The target was the PUA domain of the 60S ribosome subunit biogenesis protein nip7 from Schizosaccharomyces pombe.

Target sequence: RYKIWVKSNGEMPFLYGNHVLKAHVGRITDDTPQHQGVVIYSMNDTPLGFGVTARSTLELRRLEPTAIVAFHQADVG

Starting minibinder, the first reference: SIPERIYRRVYRRAVRRMRRIARRNGMSRRDFRNYLRMVRRSAEIIFEFILDYVEENYGMTEEGLRELERLLRRLMRLYIDGLRRFIRMIRAQ

Co-folded model of the target and the binder:
């Protein structure tokens, strides 16, 4: 099961329909493929919603802060 | 400082565009204020990440300052697109 945890700075943007950016990411599951459905969590393991990855786990290292990591699909708000 | 002046200029321009979009779409003043508060708080934090990135990859040279502005403009474009999505989300409720 594939997951992305966003830092506190990414929680409200996501709930307002914004995509998950590199600067928002706290954790990502190992070996998450590109174009993969993922559950979006806060760093406190609170589920925020659902997204689809724009990049794989391996690609995240080199991304600029504003690069989209996952597209917003749905949220709990 | 020069980076903060760039940030303020780019931010203010984006806010004007977002306000026009909100007004054109009949978004309530309360909903727009709440969206903008989120943008301000998020942008201030991401600005620090952008500064670190630019320093590491370019240094705070003329090239670095150009990259800083590019990344800030990209960030604001993402919030502008996000505003359009948020307006659609409100309407779907």
């Amino acid at each position: 099961r594939y997951k992305i945890w966003v830092k506190s700075n990414g929680e409200m943007p996501f709930l307002y329909g914004n995509h998950v950016l590199k600067a928002h990411v706290g954790r990502i599951t190992d070996d998450t493929p590109q174009h993969q459905g993922v559950v979006i969590y806060s760093m406190n393991d609170t589920p925020l919603g659902f997204g689809v990855t724009a990049r794989s786990t391996l690609e995240l290292r080199r991304l600029e802060p504003t690069a989209i990591v996952a597209f917003h699909q749905a949220d709990v708000g | 400082s020069i980076p903060e002046r760039i940030y303020r200029r780019v931010y203010r321009r984006a806010v004007r565009r977002m306000r026009r979009i909100a007004r054109r779409n009949g978004m309530s003043r309360r909903d727009f204020r709440n969206y903008l508060r989120m943008v301000r708080r998020s942008a201030e934090i991401i600005f620090e990440f952008i500064l670190d990135y630019v320093e590491e990859n370019y240094g705070m040279t003329e090239e670095g300052l150009r990259e800083l502005e590019r990344l800030l403009r990209r960030l604001m474009r993402l919030y502008i697109d996000g505003l359009r999505r948020f307006i659609r989300m409100i309407r779907a409720q």

All structures and changes in binding described here were predicted by computation, not measured.

## Mutant 1: Arg74Leu/Gln93Leu

Binder Arg74, on helix 3, formed a salt bridge with target Glu64 and rested against Thr66, while the binder's terminal Gln93 grazed target Gly77. In summary, the prediction was a setback, and the reference was kept.

Leu74 still met target Thr66, and Leu93 had no lasting partner. The salt bridge was gone and binder Glu67 now lay near target Glu64, so repulsion may have replaced attraction.

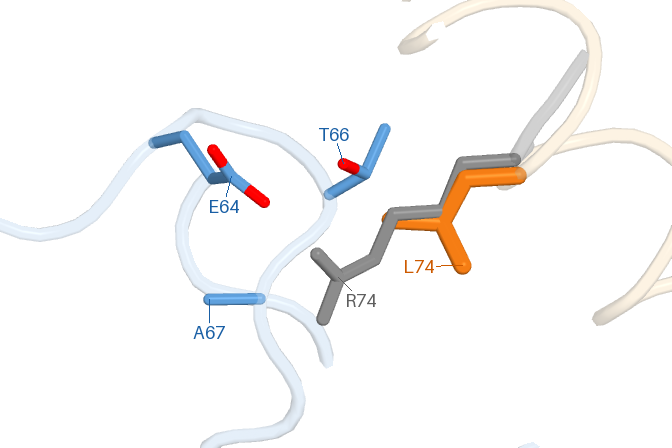
Arg74Leu beside target Glu64, Thr66 and Ala67, with the old side chain gray, the new one orange and target residues blue. Dashes in these pictures mark polar contacts in a single prediction; the discussion ignores those that don't recur across predictions.

## Mutant 2: Arg70Lys/Arg74Thr/Gly82Gln/Arg85Gln

Binder Arg70 and Arg74 paired with target Glu64. Farther along helix 3, Gly82 skimmed target Tyr16 and Asn18, and Arg85 hydrogen-bonded to target His19 and the Gly17 backbone. Together, the changes greatly decreased the binder's predicted affinity and were dropped.

No reliable binding arrangement emerged. Removing arginines from separate polar patches probably loosened the helix, though no single mutation could be blamed.

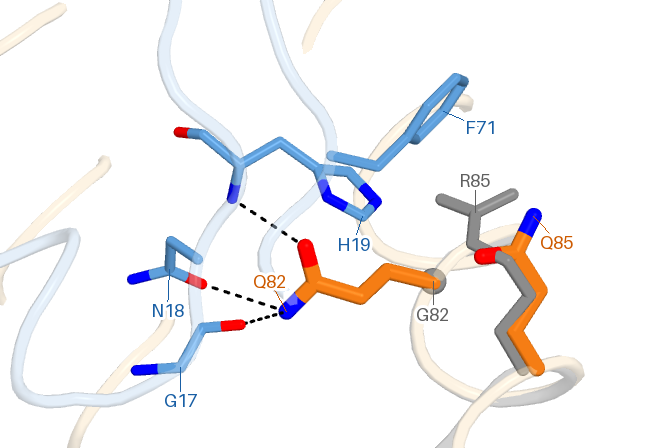
Gly82Gln/Arg85Gln near target Gly17, Asn18, His19 and Phe71, with the old binder laid onto the new pose.

## Mutant 3: Asn34Ile/Arg85Leu/Phe86Trp/Met89Asn

Binder Asn34 brushed target Tyr16, and Phe86 packed against it. Arg85 bonded to target Gly17 and His19, and Met89 lay against target Gly17 and His72. The set was predicted to be strongly unfavorable for binding and was discarded.

The binder could not be placed with confidence. Leucine cannot supply arginine's side-chain hydrogen bonds, which was one plausible cause among several.

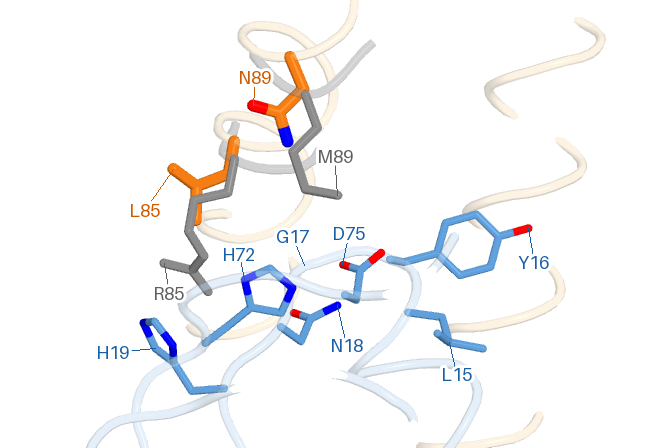
Arg85Leu/Met89Asn with target Leu15 through His19, His72 and Asp75.

## Mutant 4: Phe49Met/Gly82Tyr

Binder Phe49, on helix 2, covered target Ala23 and Pro65, and Gly82 lightly touched target Tyr16 and Asn18. These mutations in the binding region strongly disfavored modelled binding, so the reference stood.

Met49 kept the same partners. Tyr82 pressed against target Asn18 and His19, and the hydrogen bond from binder Tyr35 to target Asn18 was among the contacts lost. A large ring in place of glycine may have crowded this target loop.

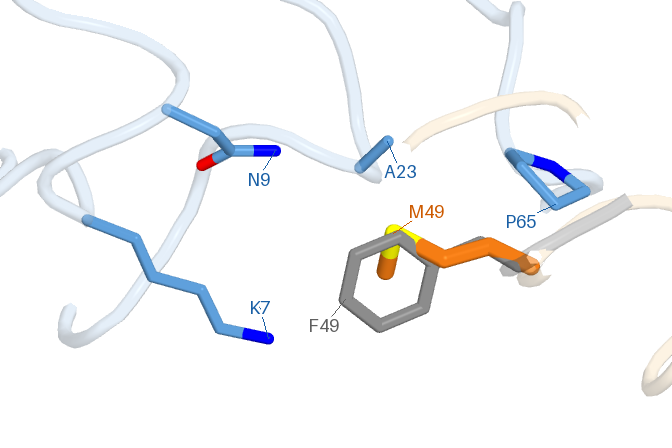
Phe49Met with target Lys7, Asn9, Ala23 and Pro65.

## Mutant 5: Tyr35Leu/Met38Tyr

On helix 2, binder Tyr35 leaned on target Tyr16 and hydrogen-bonded to Asn18. Met38 nestled against target Met12, Pro13 and Tyr16. The pair amounted to a large predicted setback and was not kept.

No dependable pose was found. Leucine lacks the hydroxyl for the hydrogen bond, and a rigid tyrosine may fit the hydrophobic patch less well than flexible methionine.

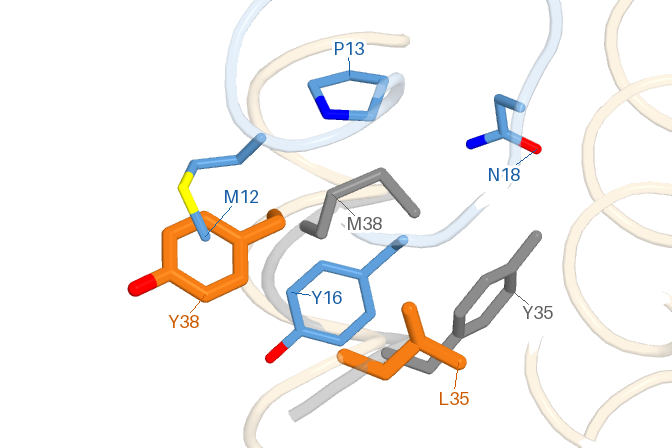
Tyr35Leu/Met38Tyr with target Met12, Pro13, Tyr16 and Asn18.

## Mutant 6: Ile46Gly/Tyr53Val

Binder Ile46 contacted target Ala23, and Tyr53 lay across target Glu64 and Pro65. Within the binder, these changes sharply lowered computed affinity, leaving the reference in place.

The binder's position became uncertain. Both mutations removed packing surface from helix 2, and glycine may also have destabilized the helix.

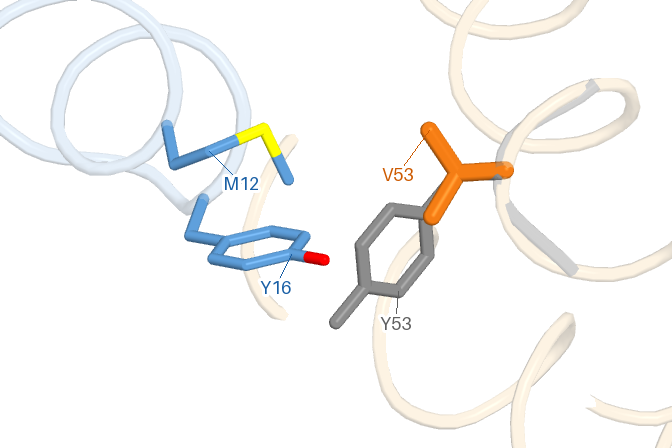
Tyr53Val with target Met12 and Tyr16, the old binder superimposed on the new pose.

## Mutant 7: Arg85Thr/Phe86Trp

Binder Arg85 held target His19 and the Gly17 backbone through hydrogen bonds, while Phe86 met target Tyr16. The pair was highly unfavorable for predicted binding and was set aside.

Trp86 still packed against target Tyr16, but Thr85 scarcely reached target Gly17. Binder Tyr35 also lost its hydrogen bond, and binder Met89 its packing. Threonine was probably too short to stand in for arginine, although tryptophan's bulk could have contributed.

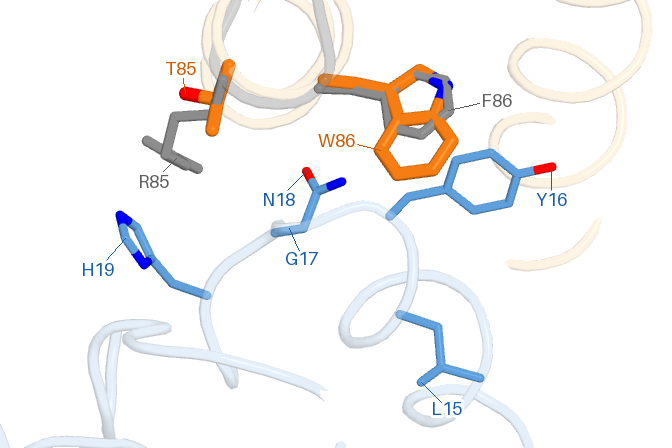
Arg85Thr/Phe86Trp with target Leu15 through His19.

## Mutant 8: Tyr35Trp/Leu71His/Tyr79Gln/Met89Arg

Binder Tyr35 engaged target Tyr16 and Asn18, and Leu71 touched target Glu64. Tyr79 grazed target Asn18, and Met89 rested on target Gly17 and His72. This group of interface mutations was predicted to disfavor binding heavily and was dropped.

Arg89 gained a salt bridge to target Asp75 and a hydrogen bond to the Leu15 backbone. However, Trp35 made no bond to target Asn18, and binder Arg70 and Arg74 let go of target Glu64. Those losses may have outweighed the gain.

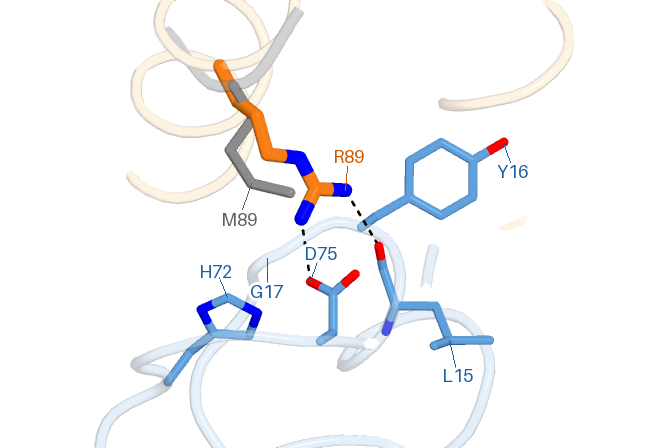
Met89Arg with target Leu15, Tyr16, Gly17, His72 and Asp75.

## Mutant 9: Asn34Gly/Tyr53Trp

Binder Asn34 made only glancing contact with target Tyr16, and Tyr53 covered target Glu64 and Pro65. The computed result was an improvement, and this mutant became the reference.

The Gly34 backbone hydrogen-bonded to target Tyr16, and the larger Trp53 ring extended its packing to target Leu63. Either could have helped, even as binder Arg70 lost its salt bridge.

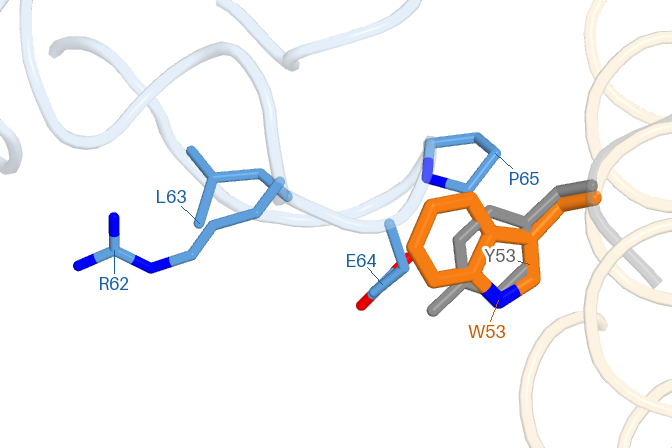
Tyr53Trp with target Arg62, Leu63, Glu64 and Pro65.

## Mutant 10: Gly34Asp/Arg41Asn/Phe49Asp/Phe86His

Binder Gly34 and Phe86 both contacted target Tyr16, Phe49 covered target Ala23 and Pro65, and Arg41 had no regular partner. The changes left predicted affinity about the same and were not carried forward.

Asp34 lost the backbone bond, Asp49 kept only target Pro65, and His86 stayed on target Tyr16. Binder Arg85 bonded to target His19 instead of His72, its partner in the reference, and binder Tyr79 settled against target Asn18. Gains and losses may have cancelled.

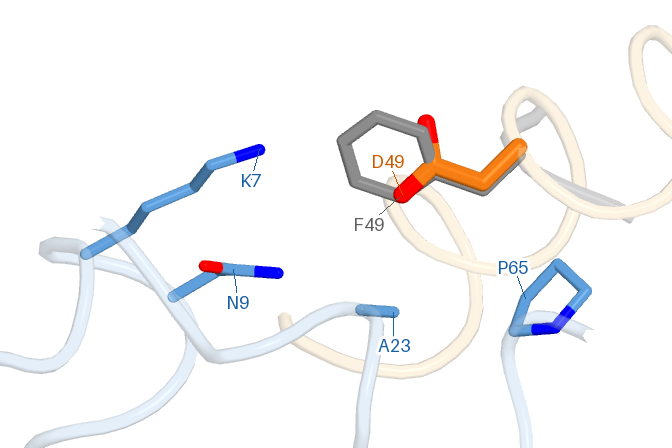
Phe49Asp with target Lys7, Asn9, Ala23 and Pro65.

## Mutant 11: Phe32Leu/Ile46Val/Phe49Val/Met89Arg

Binder Phe32 made no persistent target contact. Ile46 and Phe49 shared target Ala23, Phe49 also met target Pro65, and Met89 lay on target Gly17 and His72. The combination was favorable for modelled binding and became the reference.

Both valines preserved the packing, and Arg89 again reached target Asp75 and the Leu15 backbone. Binder Ser42 gained a bond to the target Asn9 backbone, and binder Arg70 replaced Arg74 in pairing with target Glu64. The new charge pair at Asp75 plausibly helped, though mutant 8 showed that it was no guarantee.

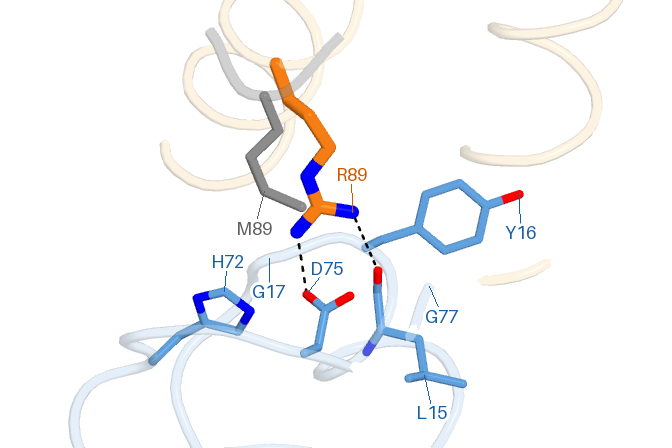
Met89Arg with target Leu15, Tyr16, Gly17, His72, Asp75 and Gly77.

## Mutant 12: Val49Asp/Leu78Ala

Binder Val49 touched target Ala23 and Pro65, and Leu78 sat against target Leu21 and Ile68. These interface mutations had a roughly neutral influence on predicted binding, so the reference stayed.

Asp49 kept its neighbors and added a salt bridge to target Lys7, while Ala78 gave up the hydrophobic contacts. One effect may have offset the other, though the binder's arginines near target Glu64 and Thr66 also rearranged.

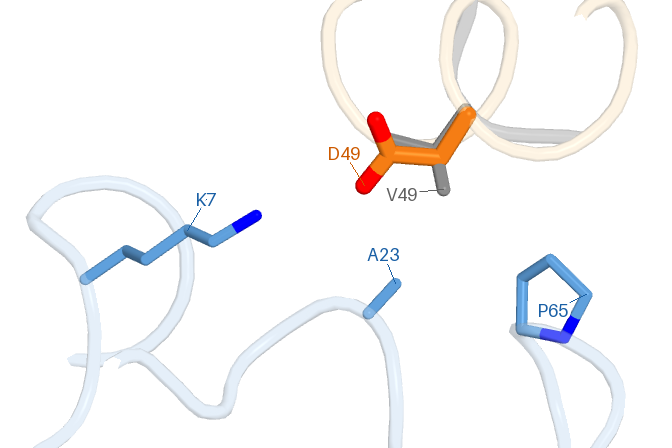
Val49Asp with target Lys7, Ala23 and Pro65.

## Mutant 13: Trp53Tyr/Tyr79Phe

Binder Trp53 spanned target Leu63, Glu64 and Pro65, and Tyr79 brushed target Asn18. In summary, the predicted change was neutral, and it was not adopted.

Tyr53 retained target Glu64 and Pro65, and Phe79 remained marginal. Either aromatic residue seemed adequate at position 53, suggesting that the reach to target Leu63 mattered little.

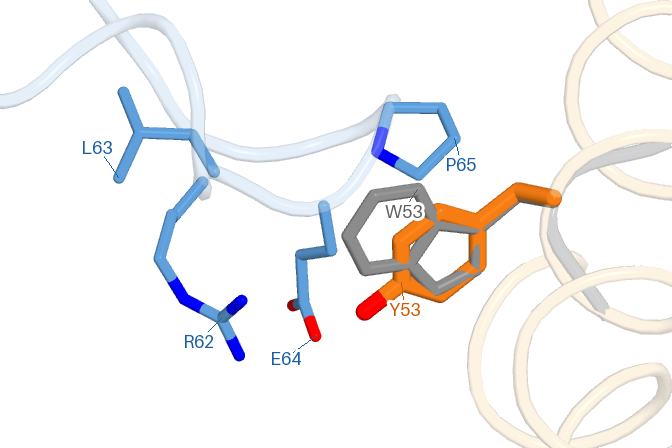
Trp53Tyr with target Arg62, Leu63, Glu64 and Pro65.

## Mutant 14: Gly34Asp/Ile45Val

The backbone of binder Gly34 bonded to target Tyr16, and Ile45 leaned on target Asn9. The changes did not appreciably alter the binder's expected affinity, and the reference was retained.

Val45 still reached target Asn9, while Asp34 only grazed target Tyr16. As in mutant 10, the backbone bond appeared dispensable.

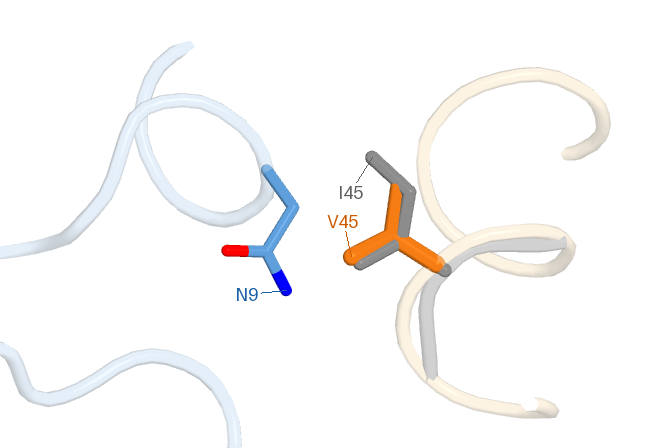
Ile45Val beside target Asn9.

## Mutant 15: Ser42Asp/Arg77Gln

Binder Ser42 hydrogen-bonded to the backbone of target Asn9, and Arg77 had no stable contact with the target. The pair was slightly favorable for predicted binding and became the reference.

Asp42 hydrogen-bonded to target Asn9 and His24 and packed against Pro13 and His24, while Gln77 stayed uninvolved. A carboxylate suits amide and imidazole donors, making Asp42 the likelier contributor, although it was not tested alone.

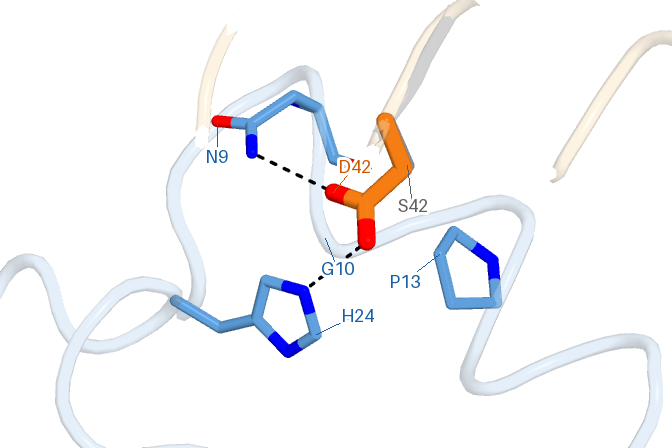
Ser42Asp with target Asn9, Gly10, Pro13 and His24.

## Final design and the target's preferences

Mutant 15 was the best design, with far better predicted binding than the start. It carried Phe32Leu/Asn34Gly/Ser42Asp/Ile46Val/Phe49Val/Tyr53Trp/Arg77Gln/Met89Arg, and its interface was modelled with confidence.

Final sequence: SIPERIYRRVYRRAVRRMRRIARRNGMSRRDLRGYLRMVRRDAEIVFEVILDWVEENYGMTEEGLRELERLLRRLMQLYIDGLRRFIRRIRAQ

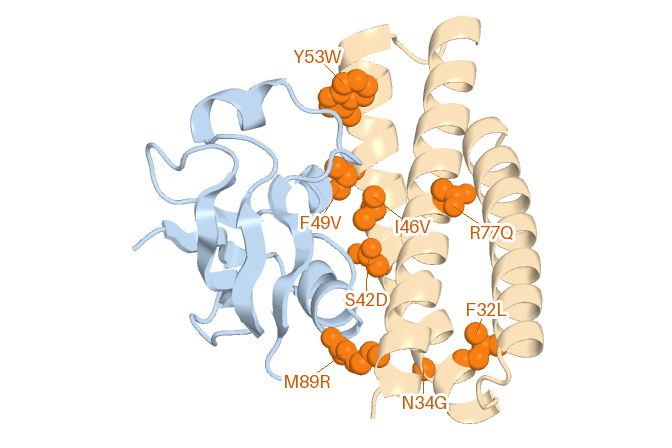
The final complex, with the target pale blue, the binder pale orange and side chains that differ from the start as orange spheres.

Mutations always came in groups, so preferences at single positions remained inferences. Around target Leu15 to His19, the predictions favored hydrogen bonding from binder Tyr35 and Arg85, supported by Met38 and a ring at position 86 against target Tyr16. Binder Arg89 extended this patch to target Asp75.

Along helix 2, they favored a hydrogen-bond acceptor at binder position 42 facing target Asn9 and His24, modest hydrophobic residues at 45, 46 and 50, and an aromatic at 53 over target Glu64 and Pro65. Position 49 accepted valine or aspartate. On helix 3, the best design kept Arg70, Leu71 and Arg74 beside target Glu64 and Thr66, and Leu78 against target Leu21 and Ile68.

The predictions argued against combinations that replaced binder Tyr35, Met38, Arg74 or Arg85, added bulk at Gly82, or cut positions 46 and 53 down to glycine and valine.